Designing a minibinder against a DUF177 domain protein

The target was a DUF177 domain-containing protein from Verrucomicrobiota.

Target sequence: MIKIHINQIPEGETLHLEGEMDPASLGLEEGGAQPLGLLSYTLDVGLSAGGLFATGTLAQKMKMTCVSCLQPFEYCLMVENFALQKELDGCELVDLTFEVREDIHLLLPMHPRCDLGGDKKCPVQFPQRVASSQEVSEARPVWAALDHIKL

Starting binder sequence: MRRHVRDFRKKALDLRKNLKENDPDQYEQFKDSIQEILDVIDEIEDILDYEAKSEREYIYNMMEVENLAMELLVLFHQLTRRMEVYNFLKKNQ

Computed backbone of the complex, before any changes:
Amino acid sequence: MIKIHINQIPEGETLHLEGEMDPASLGLEEGGAQPLGLLSYTLDVGLSAGGLFATGTLAQKMKMTCVSCLQPFEYCLMVENFALQKELDGCELVDLTFEVREDIHLLLPMHPRCDLGGDKKCPVQFPQRVASSQEVSEARPVWAALDHIKL
Amino acid sequence: MRRHVRDFRKKALDLRKNLKENDPDQYEQFKDSIQEILDVIDEIEDILDYEAKSEREYIYNMMEVENLAMELLVLFHQLTRRMEVYNFLKKNQ
């Protein structure tokens, strides 16, 4: 849980926070990732015009299974550009856990490979768990999501 | 897939042009993030242009394209939130 009391934020300045949270509420195992240790965060939080903003970084070590070689591998998932703007609506306590969960889940690789971190090579060129051509074509949800992006 | 990628490239280029012309400070803040999006788009198009030599290679290449498409969603989501914070702070100066 990442909870911020508004009265801890100095007027005209940001509050710097460093901490860790239990990844259990992130549901990483549903996304195929076993959390290793706690989620760590470094945030700067500020107030302006009745709203809250937060910027910073998140890090979560995890274990996943490579789709090509089927071996477990460790990966440190990094959110380097976390940013959030949120309306306060008179709330004294603000919980950022939902927005953190969203960013972490979005970063989970759809098809993880053990060479994802760049520091080793996967010994298998093609996936051992072979998706059919039909199954890959039916992965259209990502393409539909791209269509809905408005710039 | 090619249409989605082409349309998204146009959106990224239009954003870059609009920022460069209308908000140079915001452009300088986010130009590298926009370039990262364009670089991922280039990677996707390179894979789509490659003629796979087997069905297994084709499936592998399409899994890579899907991973890169998810990366585009992440990069754009992060860019959008960062621009929202930038604009929120600029409005309240």
């Amino acid at each position: 849980m990442i909870k911020i009391h508004i009265n801890q934020i100095p007027e005209g300045e940001t509050l710097h926070l460093e901490g860790e949270m239990d990844p259990a509420s992130l549901g990483l195992e549903e996304g195929g990732a076993q959390p290793l240790g706690l989620l760590s965060y470094t945030l700067d939080v500020g107030l302006s015009a009745g709203g809250l903003f937060a910027t910073g970084t998140l890090a979560q070590k995890m274990k996943m299974t490579c789709v090509s070689c089927l071996q477990p591998f460790e990966y440190c998932l990094m959110v380097e550009n976390f940013a959030l703007q949120k309306e306060l609506d008179g709330c004294e306590l603000v919980d950022l856990t939902f927005e953190v969960r969203e960013d972490i889940h979005l970063l989970l690789p759809m098809h993880p490979r053990c060479d994802l971190g760049g520091d080793k090579k996967c010994p298998v060129q093609f996936p051992q768990r072979v998706a059919s051509s039909q199954e890959v074509s039916e992965a259209r949800p990502v393409w539909a999501a791209l269509d809905h992006i408005k710039l | 897939m090619r249409r989605h990628v082409r349309d998204f490239r146009k959106k990224a280029l239009d954003l870059r042009k609009n920022l460069k012309e209308n908000d140079p400070d915001q452009y300088e803040q986010f130009k590298d993030s926009i370039q990262e999006i364009l670089d991922v788009i280039d990677e996707i198009e390179d894979i789509l242009d490659y003629e796979a030599k087997s069905e297994r290679e084709y499936i592998y290449n399409m899994m890579e394209v899907e991973n890169l498409a998810m990366e585009l969603l992440v990069l754009f989501h992060q860019l959008t939130r960062r621009m929202e914070v930038y604009n929120f702070l600029k409005k309240n100066q």

All structures were computed, and every statement about binding reflects a prediction, not a measurement.

1. The mutant combining His77Tyr, Arg82Tyr and Phe88Thr was predicted to bind far more weakly than the starting design. Originally, His77 hydrogen-bonded to target Asp103, Arg82 lay against target Asn81 and Ala83, and Phe88 covered target Ser48, Gly51, Phe53 and Gln85. The mutant could not be placed reliably. Losing the broad ring at 88 may have mattered, but no substitution was tested alone. The starting design remained the current lead.

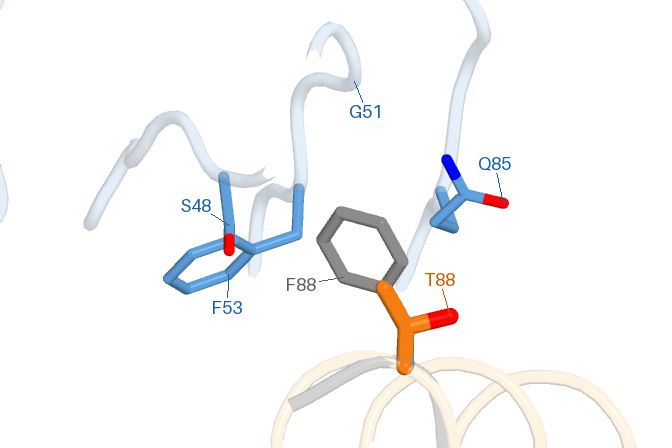
Phe88Thr, overlaid on the starting pose, near target Ser48, Gly51, Phe53 and Gln85, with the old side chain gray, the new one orange and target residues blue. Only one of the repeated predictions is pictured each time, with dashes for its possible hydrogen bonds; a bond that most other predictions lack is treated as absent in the text.

2. Met1Leu weakened predicted binding and was dropped. Both side chains at the binder's N-terminus rested on target Trp143. Elsewhere, the salt bridge from binder Arg3 to target Asp147 disappeared, but the local contacts offered no clear explanation.

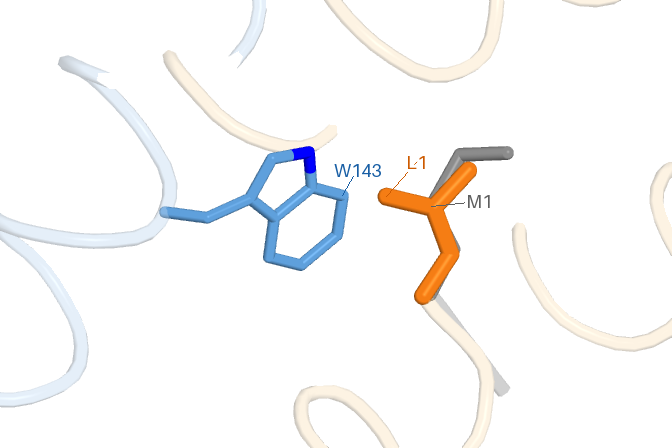
Met1Leu beside target Trp143.

3. With Leu72Ile, Gln78Asn and Arg81Gln, predicted binding was far weaker, and the lead stood. Ile72 packed more closely on target Leu146, while position 78 remained marginal. Gln81 still touched target Ala83 but lacked the arginine's salt bridges to target Glu102 and Asp103. Removing a positive charge from this acidic patch was the likeliest cause, though it was not isolated.

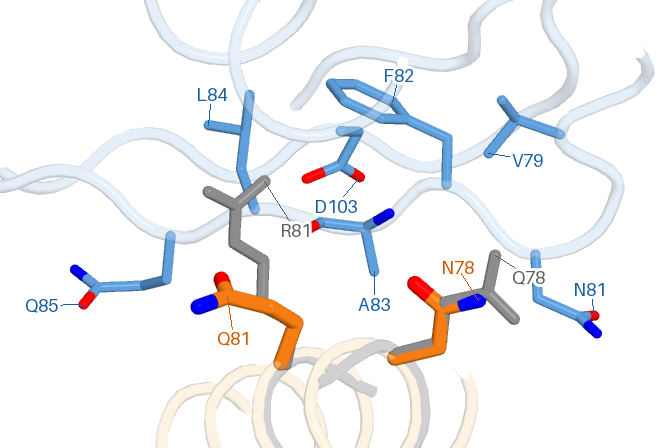
Arg81Gln and Gln78Asn near target Asn81, Ala83, Leu84 and Asp103.

4. Phe8Leu, Ala12Leu and Met70Leu together gave a mutant predicted to bind more weakly, so none was kept. In the binder's first helix, Leu8 lost the ring's contact with target Ile149, and Leu12, like the alanine, only grazed target Leu151. In the third helix, Leu70 met target Pro109 instead of Met110 and Val142. A flexible methionine may have fitted between those two better than a branched leucine.

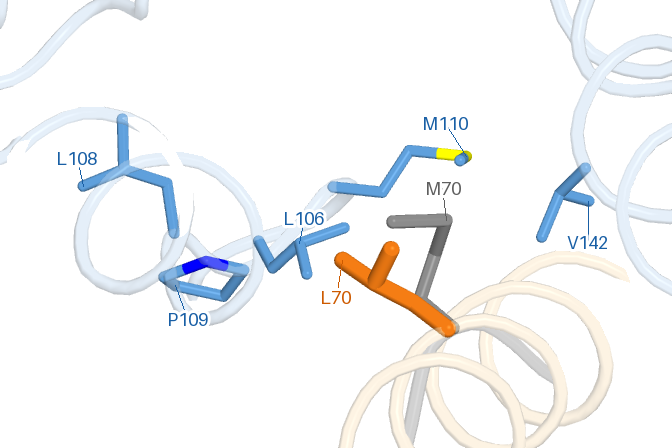
Met70Leu among target Pro109, Met110 and Val142.

5. Phe8Ile alone left predicted binding about the same and was not adopted. The side chain traded target Ile149 for Leu146, suggesting that an aromatic ring was dispensable here. Binder Arg3 again lost its salt bridge, so that pairing also appeared to matter little.

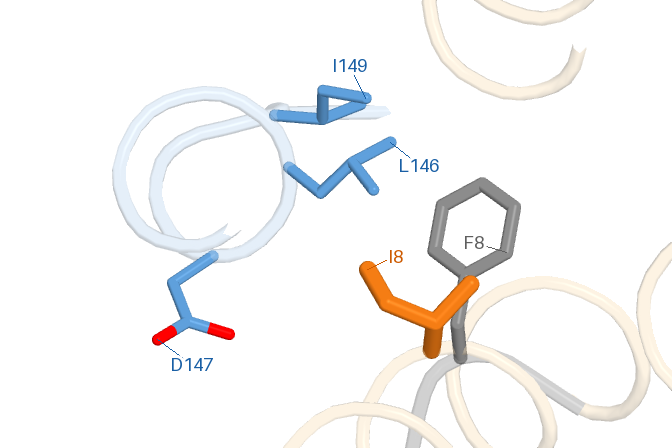
Phe8Ile near target Leu146 and Ile149.

6. The Leu73Phe mutant was predicted to bind more weakly and was set aside. Leu73, in the binder's third helix, nestled among target Val142, Ala145, Leu146 and Ile149. Phenylalanine reached target Leu106 but gave up Val142, and binder Phe8 came away from target Ile149. The ring probably fitted this hydrophobic pocket less well.

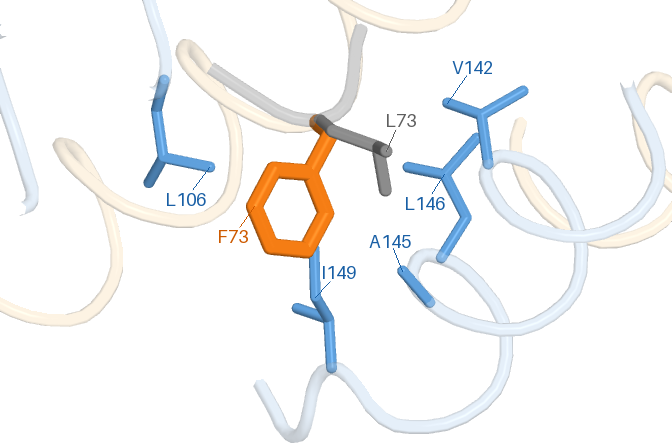
Leu73Phe among target Leu106, Val142, Ala145, Leu146 and Ile149.

7. Glu55Tyr, Glu66Arg and Leu89Phe made predicted binding far weaker, leaving the lead unchanged. The two glutamates had hydrogen-bonded to target Ser133 and His111, respectively, and Leu89 had rested on target Phe53. No dependable pose emerged for the mutant. Reversing the charge at 66 could have disrupted the bond to the histidine, but the three effects could not be separated.

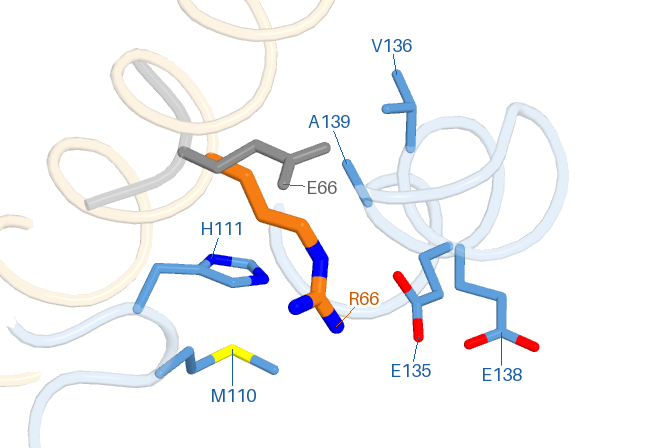
Glu66Arg near target Met110 and His111.

8. Asn67Phe was predicted to bind far more weakly and was discarded. The asparagine, in the binder's third helix, had packed against target His111 and hydrogen-bonded to its backbone. Phenylalanine cannot make that bond and found no stable contact instead. This single substitution suggested that a small polar side chain anchored the binder to the target loop.

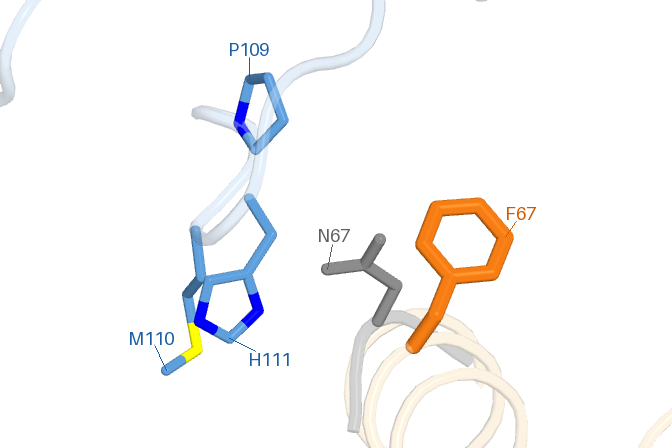
Asn67Phe beside target Pro109, Met110 and His111.

9. Much weaker binding was predicted for Arg82Leu, Val85Thr and Phe88Val, and none was retained. Leu82 preserved the arginine's contacts. Thr85 hydrogen-bonded to target Gln85 but lost the valine's packing on target Phe53 and Leu84, while Val88 only brushed target Ser48. As in mutant 1, shrinking residue 88 accompanied a large decline, suggesting that these target strands favored broad hydrophobic cover.

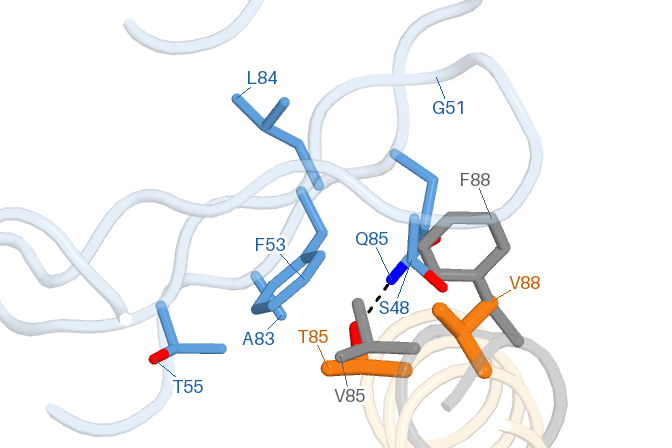
Val85Thr and Phe88Val facing target Ser48, Phe53, Leu84 and Gln85.

10. The mutant carrying Phe8Ser, Tyr60Phe and Thr80Ile was predicted to bind more tightly and became the current lead. Ser8 hardly reached the target, and Phe60 kept the tyrosine's contacts with target Arg113, Phe126 and Pro127. Whereas Thr80 had no consistent partner, Ile80 packed on target Ile149 and Leu151. Binder Lys11 and Phe76 also gained contacts with target Ile149 and Leu146, respectively. Better burial of the target's hydrophobic tail was a plausible explanation, although no one substitution could be credited.

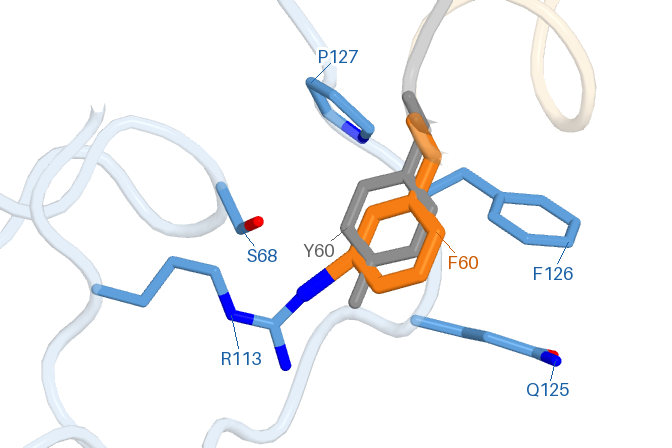
Tyr60Phe against target Arg113, Phe126 and Pro127.

11. His77Arg, made on this new lead, weakened predicted binding and was rejected. The histidine had touched target Glu102 and Leu106 and hydrogen-bonded to Asp103. Arginine kept the leucine contact and formed salt bridges with both acids, so the contacts did not explain the decline. Apparent charge pairing was no guarantee of improvement.

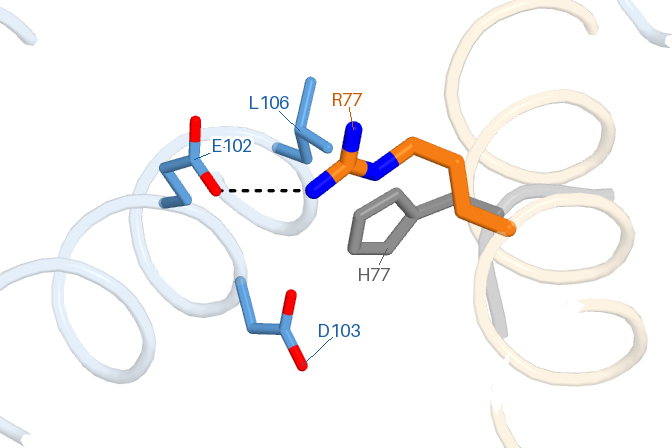
His77Arg near target Glu102, Asp103 and Leu106.

12. Asn92Met made no appreciable difference to predicted binding, and the lead kept its asparagine. Near the binder's C-terminus, Asn92 had touched target Ser48 and Ala49, while methionine touched only Ser48. This edge of the interface seemed tolerant.

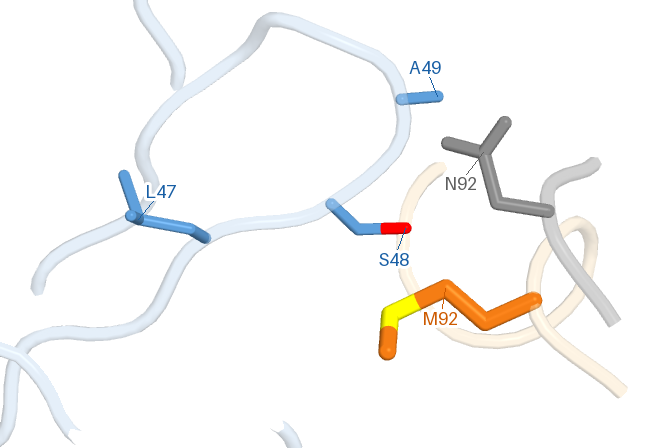
Asn92Met beside target Ser48 and Ala49.

13. Combining Lys11Phe, Asn67Gln and Gln78Asn left the binder predicted to bind far more weakly, so the lead held. Lys11 had hydrogen-bonded to the backbone of target Leu146, Asp147 and Ile149, whereas Phe11 only packed along target Ile149, Lys150 and Leu151. Gln67 lost the backbone bond to target His111, perhaps because it was too long. Asn78 gained contact with target Asn81. The missing backbone bonds probably outweighed the added packing, consistent with mutant 8.

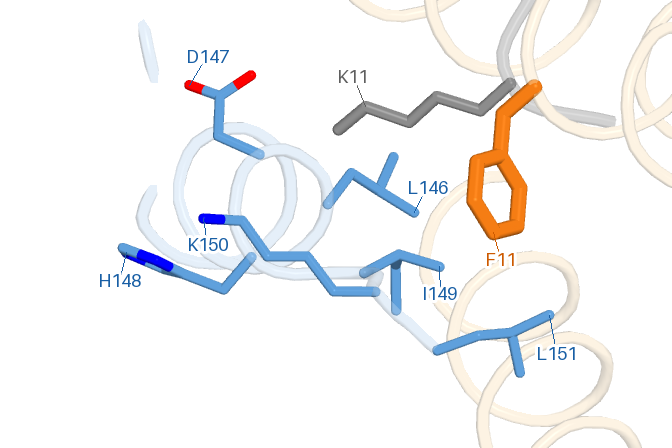
Lys11Phe along target Leu146, Asp147, Ile149, Lys150 and Leu151.

14. Val74Leu was predicted to bind more tightly and became the current lead. Both side chains, in the binder's third helix, lay against target Leu106 and Leu107. With the partners unchanged, the gain may have come from leucine's longer reach or its greater preference for helices.

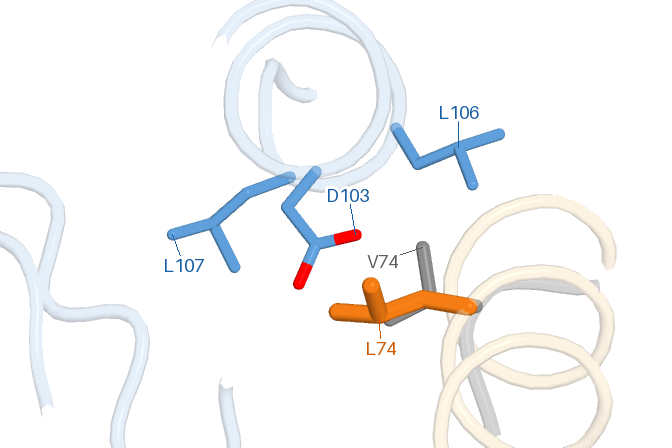
Val74Leu against target Leu106 and Leu107.

15. Tighter binding was predicted for His4Thr, Leu74Arg and Glu84Gln, and all three were carried forward. Thr4 kept the histidine's packing on target Trp143 and hydrogen bond to Asp147, and added packing on Leu146 and Asp147. Arg74 still lay on target Leu106 and Leu107, presumably through its aliphatic stem. Gln84 only skimmed target Gln85, where the glutamate had no stable contact, and binder Arg81 gained a salt bridge to target Asp103. A more positive binder may have suited the target's acidic helix, but the individual contributions remained unresolved.

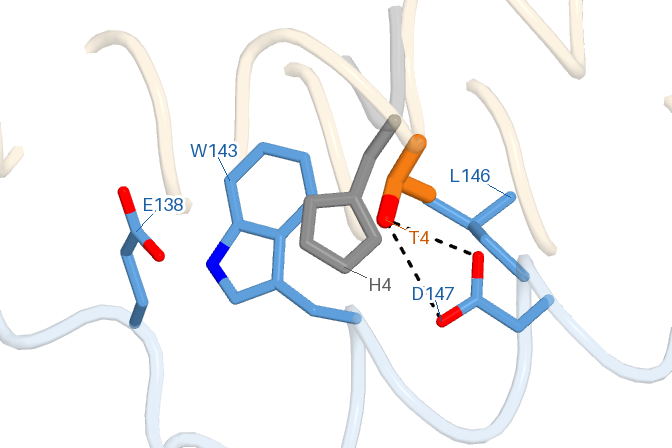
His4Thr near target Trp143, Leu146 and Asp147.

Mutant 15 was the best design overall, with a confidently modelled interface and far tighter predicted binding than the start. It carried His4Thr, Phe8Ser, Tyr60Phe, Val74Arg, Thr80Ile and Glu84Gln.

Final binder sequence: MRRTVRDSRKKALDLRKNLKENDPDQYEQFKDSIQEILDVIDEIEDILDYEAKSEREYIFNMMEVENLAMELLRLFHQLIRRMQVYNFLKKNQ

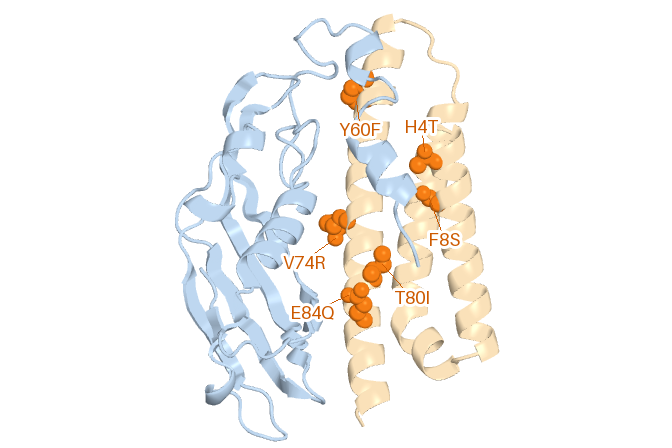
The final complex, with the target pale blue, the binder pale orange and side chains that differ from the start as orange spheres.

The predictions favored a long binder helix with well-fitted hydrophobic side chains: Leu73 in the pocket around target Val142 and Leu146, Phe76 and Ile80 on target Ile149 and Leu151, and Val85 and Phe88 on target Phe53. They also favored Met70 against target Met110, an aromatic ring at 60 against target Phe126, and a side chain longer than valine at 74 over target Leu106 and Leu107. Among the polar positions, Asn67, which bonded to the target His111 backbone, had the clearest support, and histidine was preferred to arginine at 77. Evidence for binder Lys11 at the target's tail, Glu66 at target His111 and Arg81 at target Glu102 and Asp103 came only from combined substitutions. Binder positions 8 and 92 appeared tolerant. The predictions argued against phenylalanine at 67 or 73, leucine at 1 and, less directly, shrinking residue 88, neutralizing residue 81 or trading backbone hydrogen bonds for extra packing.